Designing a minibinder for a flavin reductase-like protein

The surface this binder covers on its target, a flavin reductase-like domain-containing protein from the Terrabacteria group, spans helices, strands and loops, mixing charged side chains with aromatic and small nonpolar ones. The binder is a helical protein of 90 residues.

Target: MNTVPVDAGLFRESLSRWPSGVTIVTTVDAEGRPWGFTASAFTSLSGAPPLILVCLDERADCHPSFMATQRFAVNVLAHDQEDIAVRFATKGADKFAGLPVVTGSEGLPLIEGASMVLQCAAHERLPQGDHVILIGAVLSAEIREAQPLVYYRRTFHRLPAACAAE

Starting binder: HLSPEEEERKRRARKRAKEMAEIYAEKLKKAKSAEEFRAILLEADRQLSGDEIGVFLDILNAILWPYIEEQGNPETPELKRVLAGFMLGQ

In silico complex, binder last:
């Protein structure tokens, strides 16, 4: 069996061809300070129990907060929220300054206007390579009638207008 | 805990990533469009290892974000989106 990994550039290019939504994963620390990161690596994991996962870069400023927290939220961004995706992908910015957030039932900062929000209990954390898999047990879910922000080939997109007609 | 050999490999990767980020930051400052900006980032991405890409993008972002903001360029929002798209892809 071949044990040599794929070329790193080819790996990243190949994965860019998998279209996804865009999430902001949020939490609050013991001192009440909000933390968050932009993630495209989100998926359902289990229906019974209801589990999801997201992947967090070990180099992220928020990494210690997510390793310590007992709860986090997954906020699926709406098509008109790419500025929020950019905000949370930027180093050094005060990511929550002036951002319209509401406090969820679990005490978490939730992104107002998001197309879908999951509030999760931290279920397990699995360090793997240069990321940690954050597994969440879903405690609540809210859906809004809004088209999602799409990520494909390292670029943000909207779904065609026909997908909005229901 | 990393072995001494693994620590040295990561140190070399960080050094190369920094050197590449400084070179490409200068190329990106000279880009005439968001399309050219994206093409330059793709060129760099193809040359960088898994140990290098994250450090490269972090340093590049730190150099370019203030520059883009200070220019007051009408393309500033699009350039920020291009950078964010590459940051998200790691």
């Amino acid at each position: 069996m071949n044990t040599v990994p794929v070329d790193a550039g080819l790996f990243r290019e190949s994965l860019s061809r998998w279209p996804s939504g865009v999430t902001i994963v949020t939490t609050v620390d013991a001192e009440g300070r909000p933390w968050g990161f932009t993630a495209s690596a989100f998926t359902s994991l289990s229906g019974a129990p209801p589990l999801i996962l997201v992947c967090l870069d070990e180099r992220a400023d928020c990494h210690p907060s997510f390793m310590a927290t007992q709860r986090f939220a997954v906020n699926v961004l709406a098509h008109d929220q790419e500025d929020i995706a950019v905000r949370f992908a930027t180093k050094g910015a005060d990511k929550f300054a002036g951002l319209p957030v509401v406090t969820g039932s679990e005490g978490l900062p939730l992104i107002e206007g998001a197309s879908m929000v999951l509030q999760c209990a931290a279920h397990e954390r699995l360090p793997q390579g240069d990321h940690v898999i954050l597994i969440g047990a879903v405690l609540s879910a809210e859906i809004r009638e809004a088209q999602p922000l799409v990520y494909y080939r390292r670029t943000f997109h909207r779904l065609p207008a026909a997908c909005a007609a229901e | 805990h990393l072995s001494p050999e693994e620590e040295e490999r990561k140190r070399r990767a960080r050094k190369r990533a920094k050197e590449m980020a400084e070179i490409y930051a200068e190329k990106l400052k000279k880009a005439k469009s968001a399309e050219e900006f994206r093409a330059i980032l793709l060129e760099a991405d193809r040359q960088l290892s898994g140990d290098e890409i994250g450090v490269f993008l972090d340093i590049l972002n730190a150099i370019l974000w203030p520059y883009i903001e200070e220019q007051g360029n009408p393309e500033t929002p699009e350039l920020k989106r291009v950078l964010a798209g590459f940051m998200l892809g790691q």

Every structure here is computed, as is every verdict on whether binding rises, falls or holds; nothing is measured. Swaps always refer to binder residues, and each variant is compared with the parent, the best design so far.

Where does Asn61→Glu/Leu88→Ile belong: stronger binder, weaker binder or no change? Prediction: stronger binder. On helix 3, Asn61 only grazes the target's Thr90 and Lys91, whereas the longer glutamate rests against Thr90 and hydrogen-bonds to the Lys91 backbone. On helix 4, Ile88 keeps leucine's contacts with the target's Thr38, Tyr151 and Phe156, trading Ala39 and Ser40 for Ala89. Either swap could be responsible, and both enter the new parent.

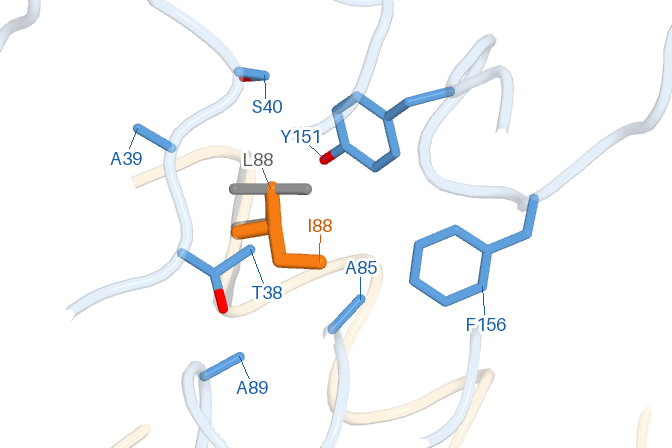
Leu88→Ile near the target's Thr38, Tyr151 and Phe156, with the old side chain gray, the new one orange and target residues blue. Throughout, dashed lines are the polar contacts of just the one model drawn; a bond that most other predictions lack is treated as absent in the text.

Does Val55→Pro/Arg81→Lys affect binding? Prediction: it doesn't appear to. Proline, on helix 3, sits closer to the target's Arg59. Lys81, on helix 4, keeps the salt bridge to the target's Glu82 but loses Asp83 and Val86. Retaining that positive charge may be enough. The parent stays.

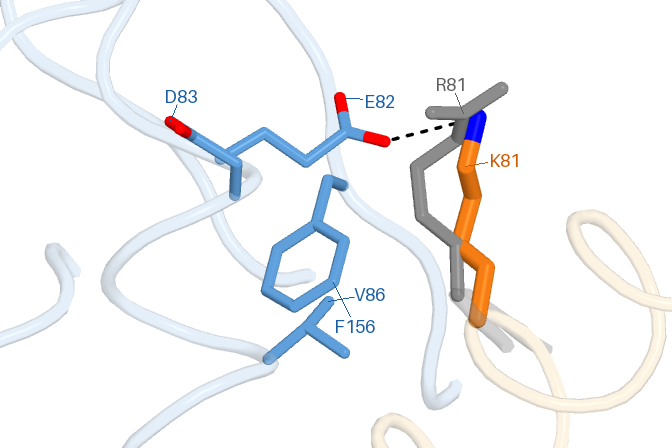
Arg81→Lys beside the target's Glu82, Asp83, Val86 and Phe156.

Gain, loss or no change from Val55→Pro/Glu75→Gln? Prediction: no change. Proline again leans on the target's Arg59, while position 75, on helix 4, has no lasting target contact either way. The closer fit brings no evident benefit, and neither swap is kept.

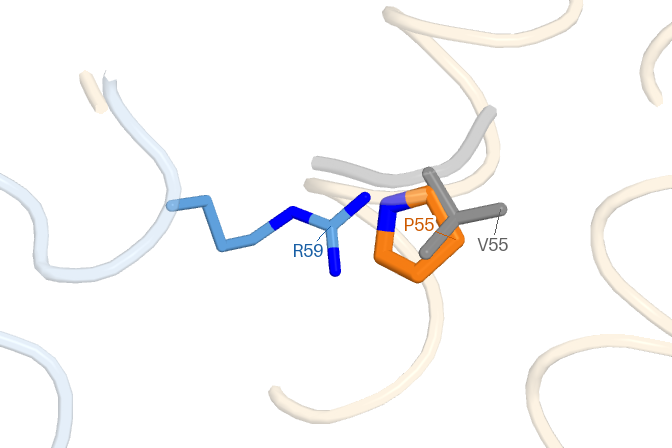
Val55→Pro next to the target's Arg59.

Does Arg38→Lys/Leu at 88 in place of Ile reduce binding? Prediction: yes, it does. On helix 2, lysine keeps a hydrogen bond to the target's Thr155 but loses arginine's bond to the Arg153 backbone. Leu88 returns to its original contacts. The result fits a preference for isoleucine, though the lost bond could also explain it.

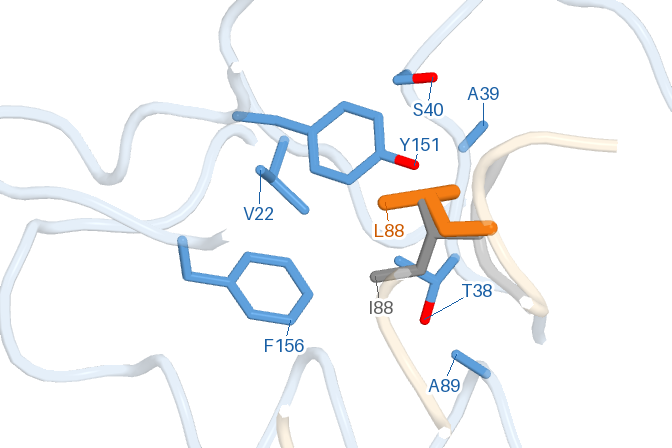
Ile88→Leu among the target's Thr38, Ala39, Ser40, Tyr151 and Phe156.

Would Gly54→Ala/Phe86→Val tend to improve or spoil binding? Prediction: it tends to spoil it. Gly54, on helix 3, hydrogen-bonds through its backbone to the target's Arg59; alanine merely rests against it. On helix 4, valine replaces the ring's contact with the target's Arg154 with a backbone hydrogen bond, perhaps a poor trade, since aromatic rings suit arginine's flat, charged tip.

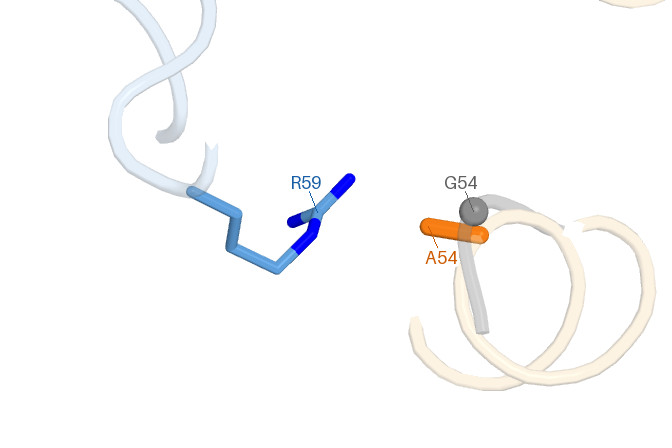
Gly54→Ala beside the target's Arg59.

Is Asp45→Glu/Phe86→Tyr a stronger binder, a weaker one or unchanged? Prediction: much weaker. Glu45, on helix 2, still forms salt bridges with the target's Arg12 and Arg154, but loses aspartate's backbone hydrogen bond to Arg12. Tyr86 leaves Arg154 for a backbone bond with Arg12, and the binder's Leu48 and Ile53 both lose hold of Arg12. This spot seems to need the right geometry as well as charge.

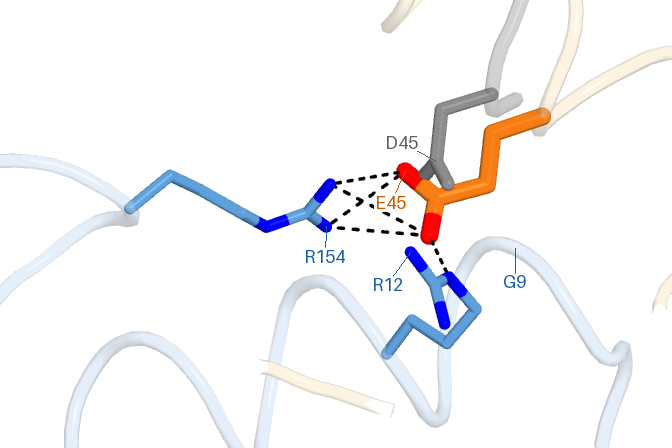
Asp45→Glu with the target's Gly9, Arg12 and Arg154.

Does Ile88→Tyr/Gln90→Trp make a difference to binding? Prediction: it seems to, and binding weakens sharply. Tyrosine reaches the target's Val22 and hydrogen-bonds to the Thr23 and Ala39 backbones. At the binder's tail, tryptophan gives up a backbone bond to the target's His131 and lies against Arg12. The binder's Arg81 also sheds contacts, suggesting that the added bulk unsettles helix 4.

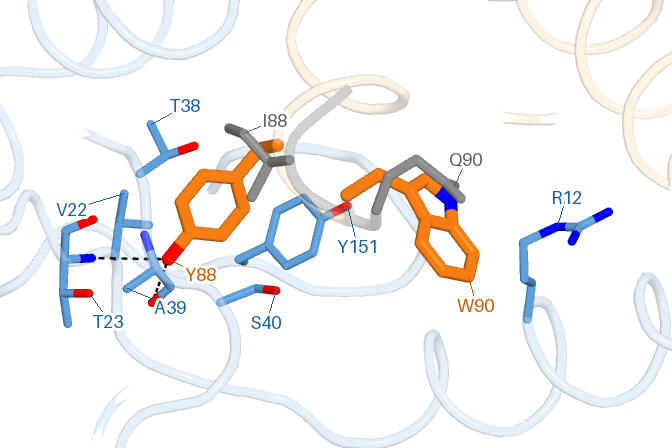
Ile88→Tyr/Gln90→Trp near the target's Arg12, Val22, Thr23, Ala39 and Tyr151.

Is Glu61→Ala/Ile88→Ala a gain, a loss or neither? Prediction: a loss. Ala61 no longer holds the target's Thr90 or Lys91. Ala88 keeps the target's Tyr151 and Phe156 and gains a backbone bond to Ser40, but loses Thr38 and Ala89. A methyl group is probably too short at one or both positions.

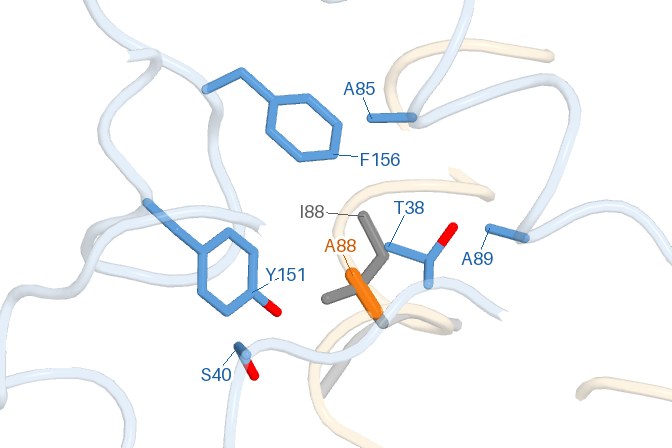
Ile88→Ala among the target's Thr38, Ser40, Ala89, Tyr151 and Phe156.

Does Leu48→Ile/Arg81→Gln lower binding? Prediction: yes, it lowers it. Position 48, in a loop, keeps its backbone bond to the target's Arg12. Neutral glutamine loses the salt bridges to the target's Glu82 and Asp83 and only brushes that patch. Since lysine was tolerated, the missing charge is the likelier cause.

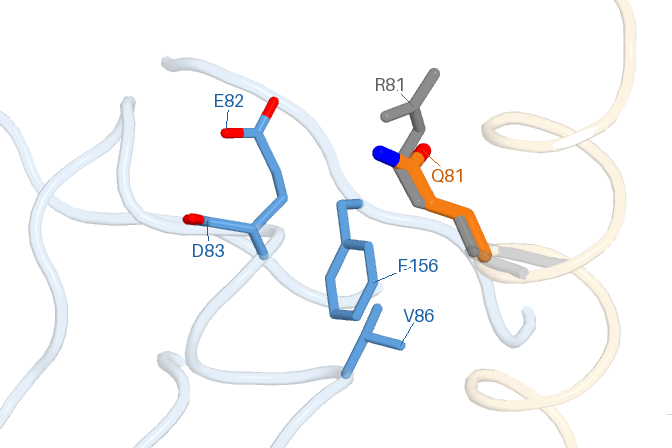
Arg81→Gln facing the target's Glu82, Asp83, Val86 and Phe156.

Is Trp65→Arg/Asn73→Thr likely to help or hurt binding? Prediction: it seems to do neither. On helix 3, tryptophan's contact with the target's Thr90 gives way to arginine lying along Lys91 and Gly92 and bonding to the Lys91 backbone, plausibly an even exchange. Loop position 73 stays clear of the target. The parent is unchanged.

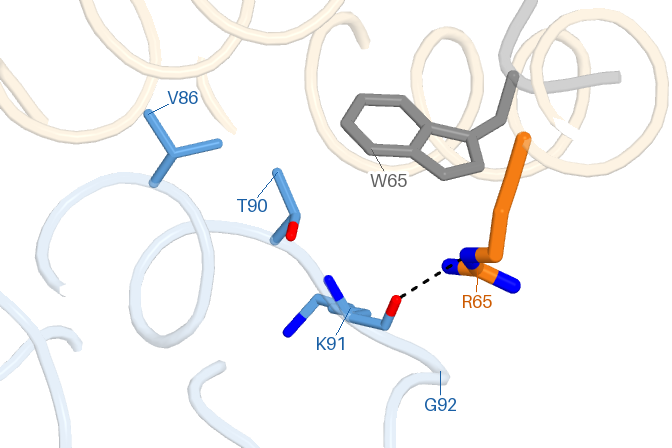
Trp65→Arg by the target's Thr90, Lys91 and Gly92.

Stronger, weaker or the same with Phe86→Tyr/Gly89→Leu? Prediction: weaker. Tyrosine keeps the ring against the target's Arg154. Leu89, ending helix 4, retains the backbone bond to the target's Tyr151 and adds contacts with Leu15, Ser16 and Arg154. However, the binder's Gln90 loses its bond to the target's His131, so the new side chain may displace the tail.

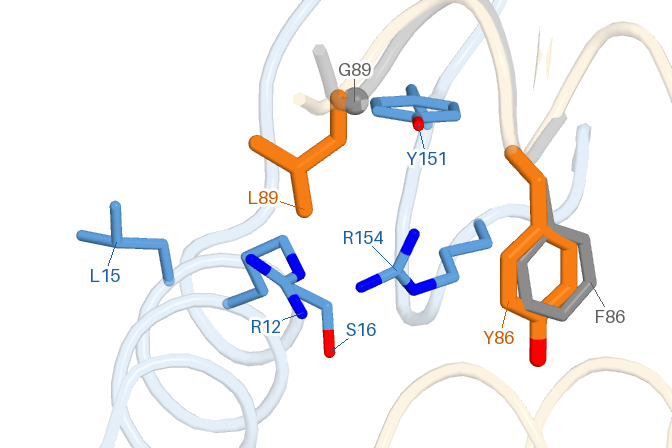
Phe86→Tyr/Gly89→Leu near the target's Leu15, Ser16, Tyr151 and Arg154.

Does Asp45→Leu/Leu48→Glu alter binding? Prediction: apparently so, and binding weakens. Leucine cannot form aspartate's salt bridges to the target's Arg12 and Arg154, and Glu48 loses the backbone bond to Arg12. Moving the acid along the chain seems to leave those arginines without a well-placed partner.

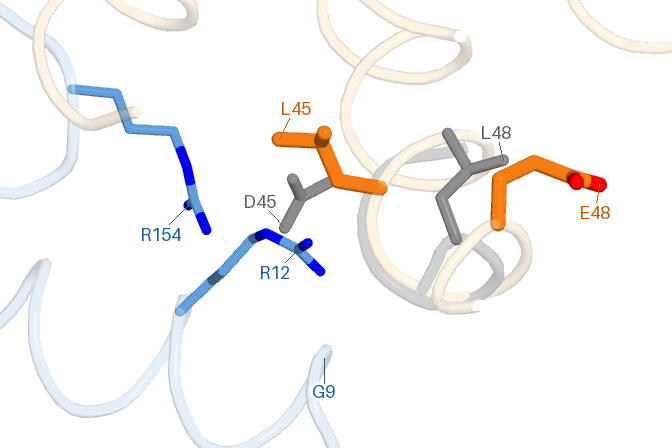
Asp45→Leu/Leu48→Glu with the target's Gly9, Arg12 and Arg154.

Gain, loss or no change from Arg81→His/Ala84→Leu? Prediction: a large loss. In the parent, Arg81 pairs with the target's Glu82 and Asp83, and Ala84, on helix 4, nestles against the target's Val86. The variant cannot be placed reliably on the target, so its contacts are unknown. Lost charge and crowding are both plausible causes.

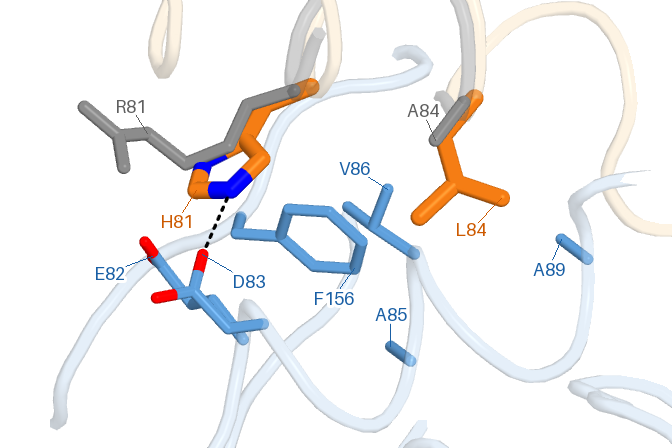
Arg81→His/Ala84→Leu near the target's Glu82, Asp83, Val86 and Phe156.

Does Ile40→Leu/Val55→Pro reduce binding? Prediction: no, it increases it. Position 40, on helix 2, has no persistent target contact before or after, and proline, like valine, only skims the target's Arg59. Elsewhere, the binder's Trp65 and Lys80 gain contacts with the target's Lys91 and Val86, while Asp58 loses its salt bridge to Lys91. These shifts don't clearly explain the gain. Proline's earlier pairings were neutral, hinting at Leu40 or the combination. This variant becomes the parent.

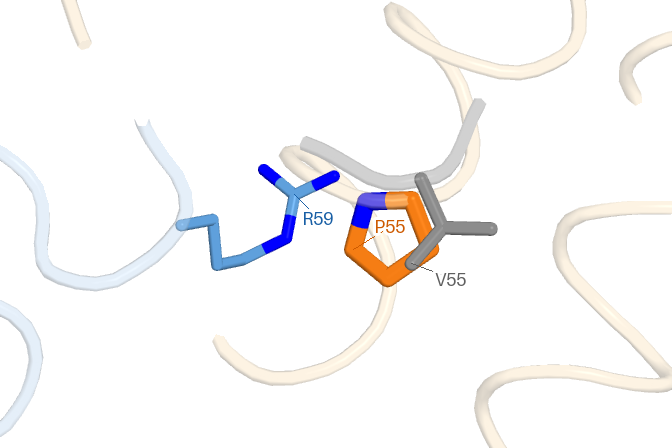
Val55→Pro alongside the target's Arg59.

Would Gly50→Ala/Glu61→Ser improve binding or spoil it? Prediction: it tends to spoil it. Loop position 50 stays at the fringe of the target's Ala8 and Arg12. Serine loses glutamate's close contact with the target's Thr90 and Lys91, including the backbone bond, probably for lack of reach.

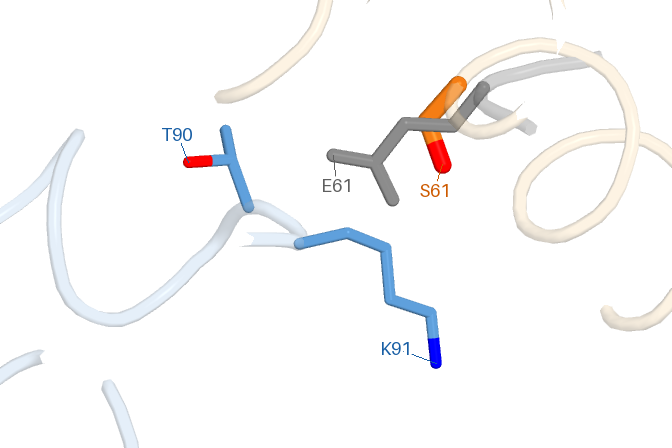
Glu61→Ser beside the target's Thr90 and Lys91.

Which bin suits Asp58→Asn/Ala84→Glu: stronger, weaker or unchanged? Prediction: far weaker. Asparagine removes the helix 3 charge that pairs with the target's Arg59, while glutamate puts a larger, charged group where alanine meets the target's nonpolar Val86. No dependable bound structure emerges, and either swap could be the cause.

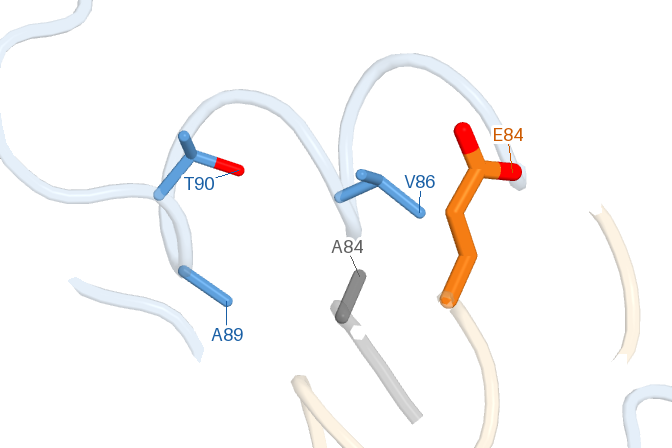
Ala84→Glu near the target's Val86, Ala89 and Thr90.

Does Ser49→Thr/Glu61→Arg affect binding? Prediction: it seems to weaken it. Loop position 49 remains marginal to the target's Ala8 and Arg12. Arg61 still meets the target's Thr90 but loses Lys91 and its backbone bond. Length alone looks insufficient, and a positive charge may be unwelcome beside lysine.

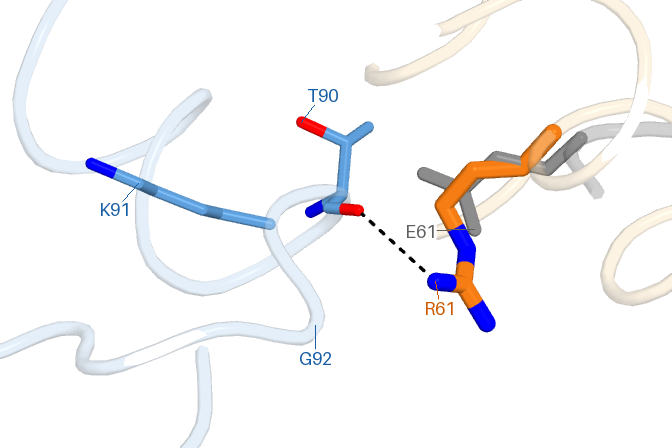
Glu61→Arg by the target's Thr90, Lys91 and Gly92.

The best design overall carries Ile40→Leu/Val55→Pro/Asn61→Glu/Leu88→Ile. It is predicted to bind better than the starting design, with a confidently modelled interface.

Final binder: HLSPEEEERKRRARKRAKEMAEIYAEKLKKAKSAEEFRALLLEADRQLSGDEIGPFLDILEAILWPYIEEQGNPETPELKRVLAGFMIGQ

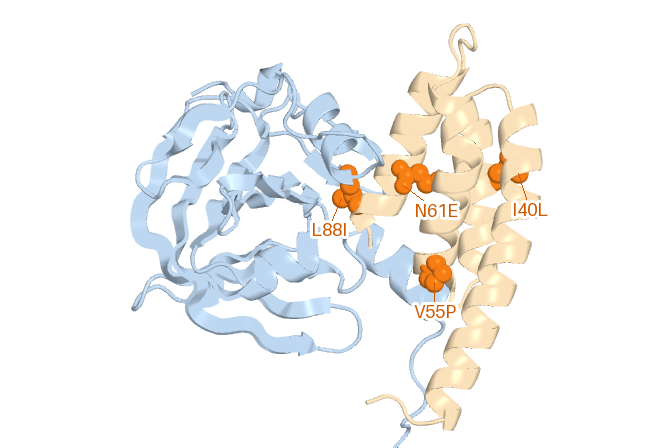
The whole final complex, with the target pale blue, the binder pale orange and side chains that differ from the start as orange spheres.

What does this target want? Every variant pairs two swaps, so preferences at single positions are inferences. The predictions favor acids facing its basic residues: the binder's Asp45 at Arg12 and Arg154, Asp58 at Arg59, and Glu61 at the Thr90–Lys91 loop. Binder position 81 suits arginine or lysine opposite the target's Glu82, and position 65 accepts tryptophan or arginine.

On helix 4, the predictions favor a small Ala84 against the target's Val86, Phe86 against Arg154, and a medium-sized, branched Ile88 against Tyr151 and Phe156. They also favor keeping Gly54 and Gly89, along with the backbone bonds made by Leu48 and Gln90. The swaps to avoid are those that remove or shift the paired charges, shorten or reverse the charge at 61, or add bulk at 84, 88, 89 or the tail, even when that bulk makes new contacts.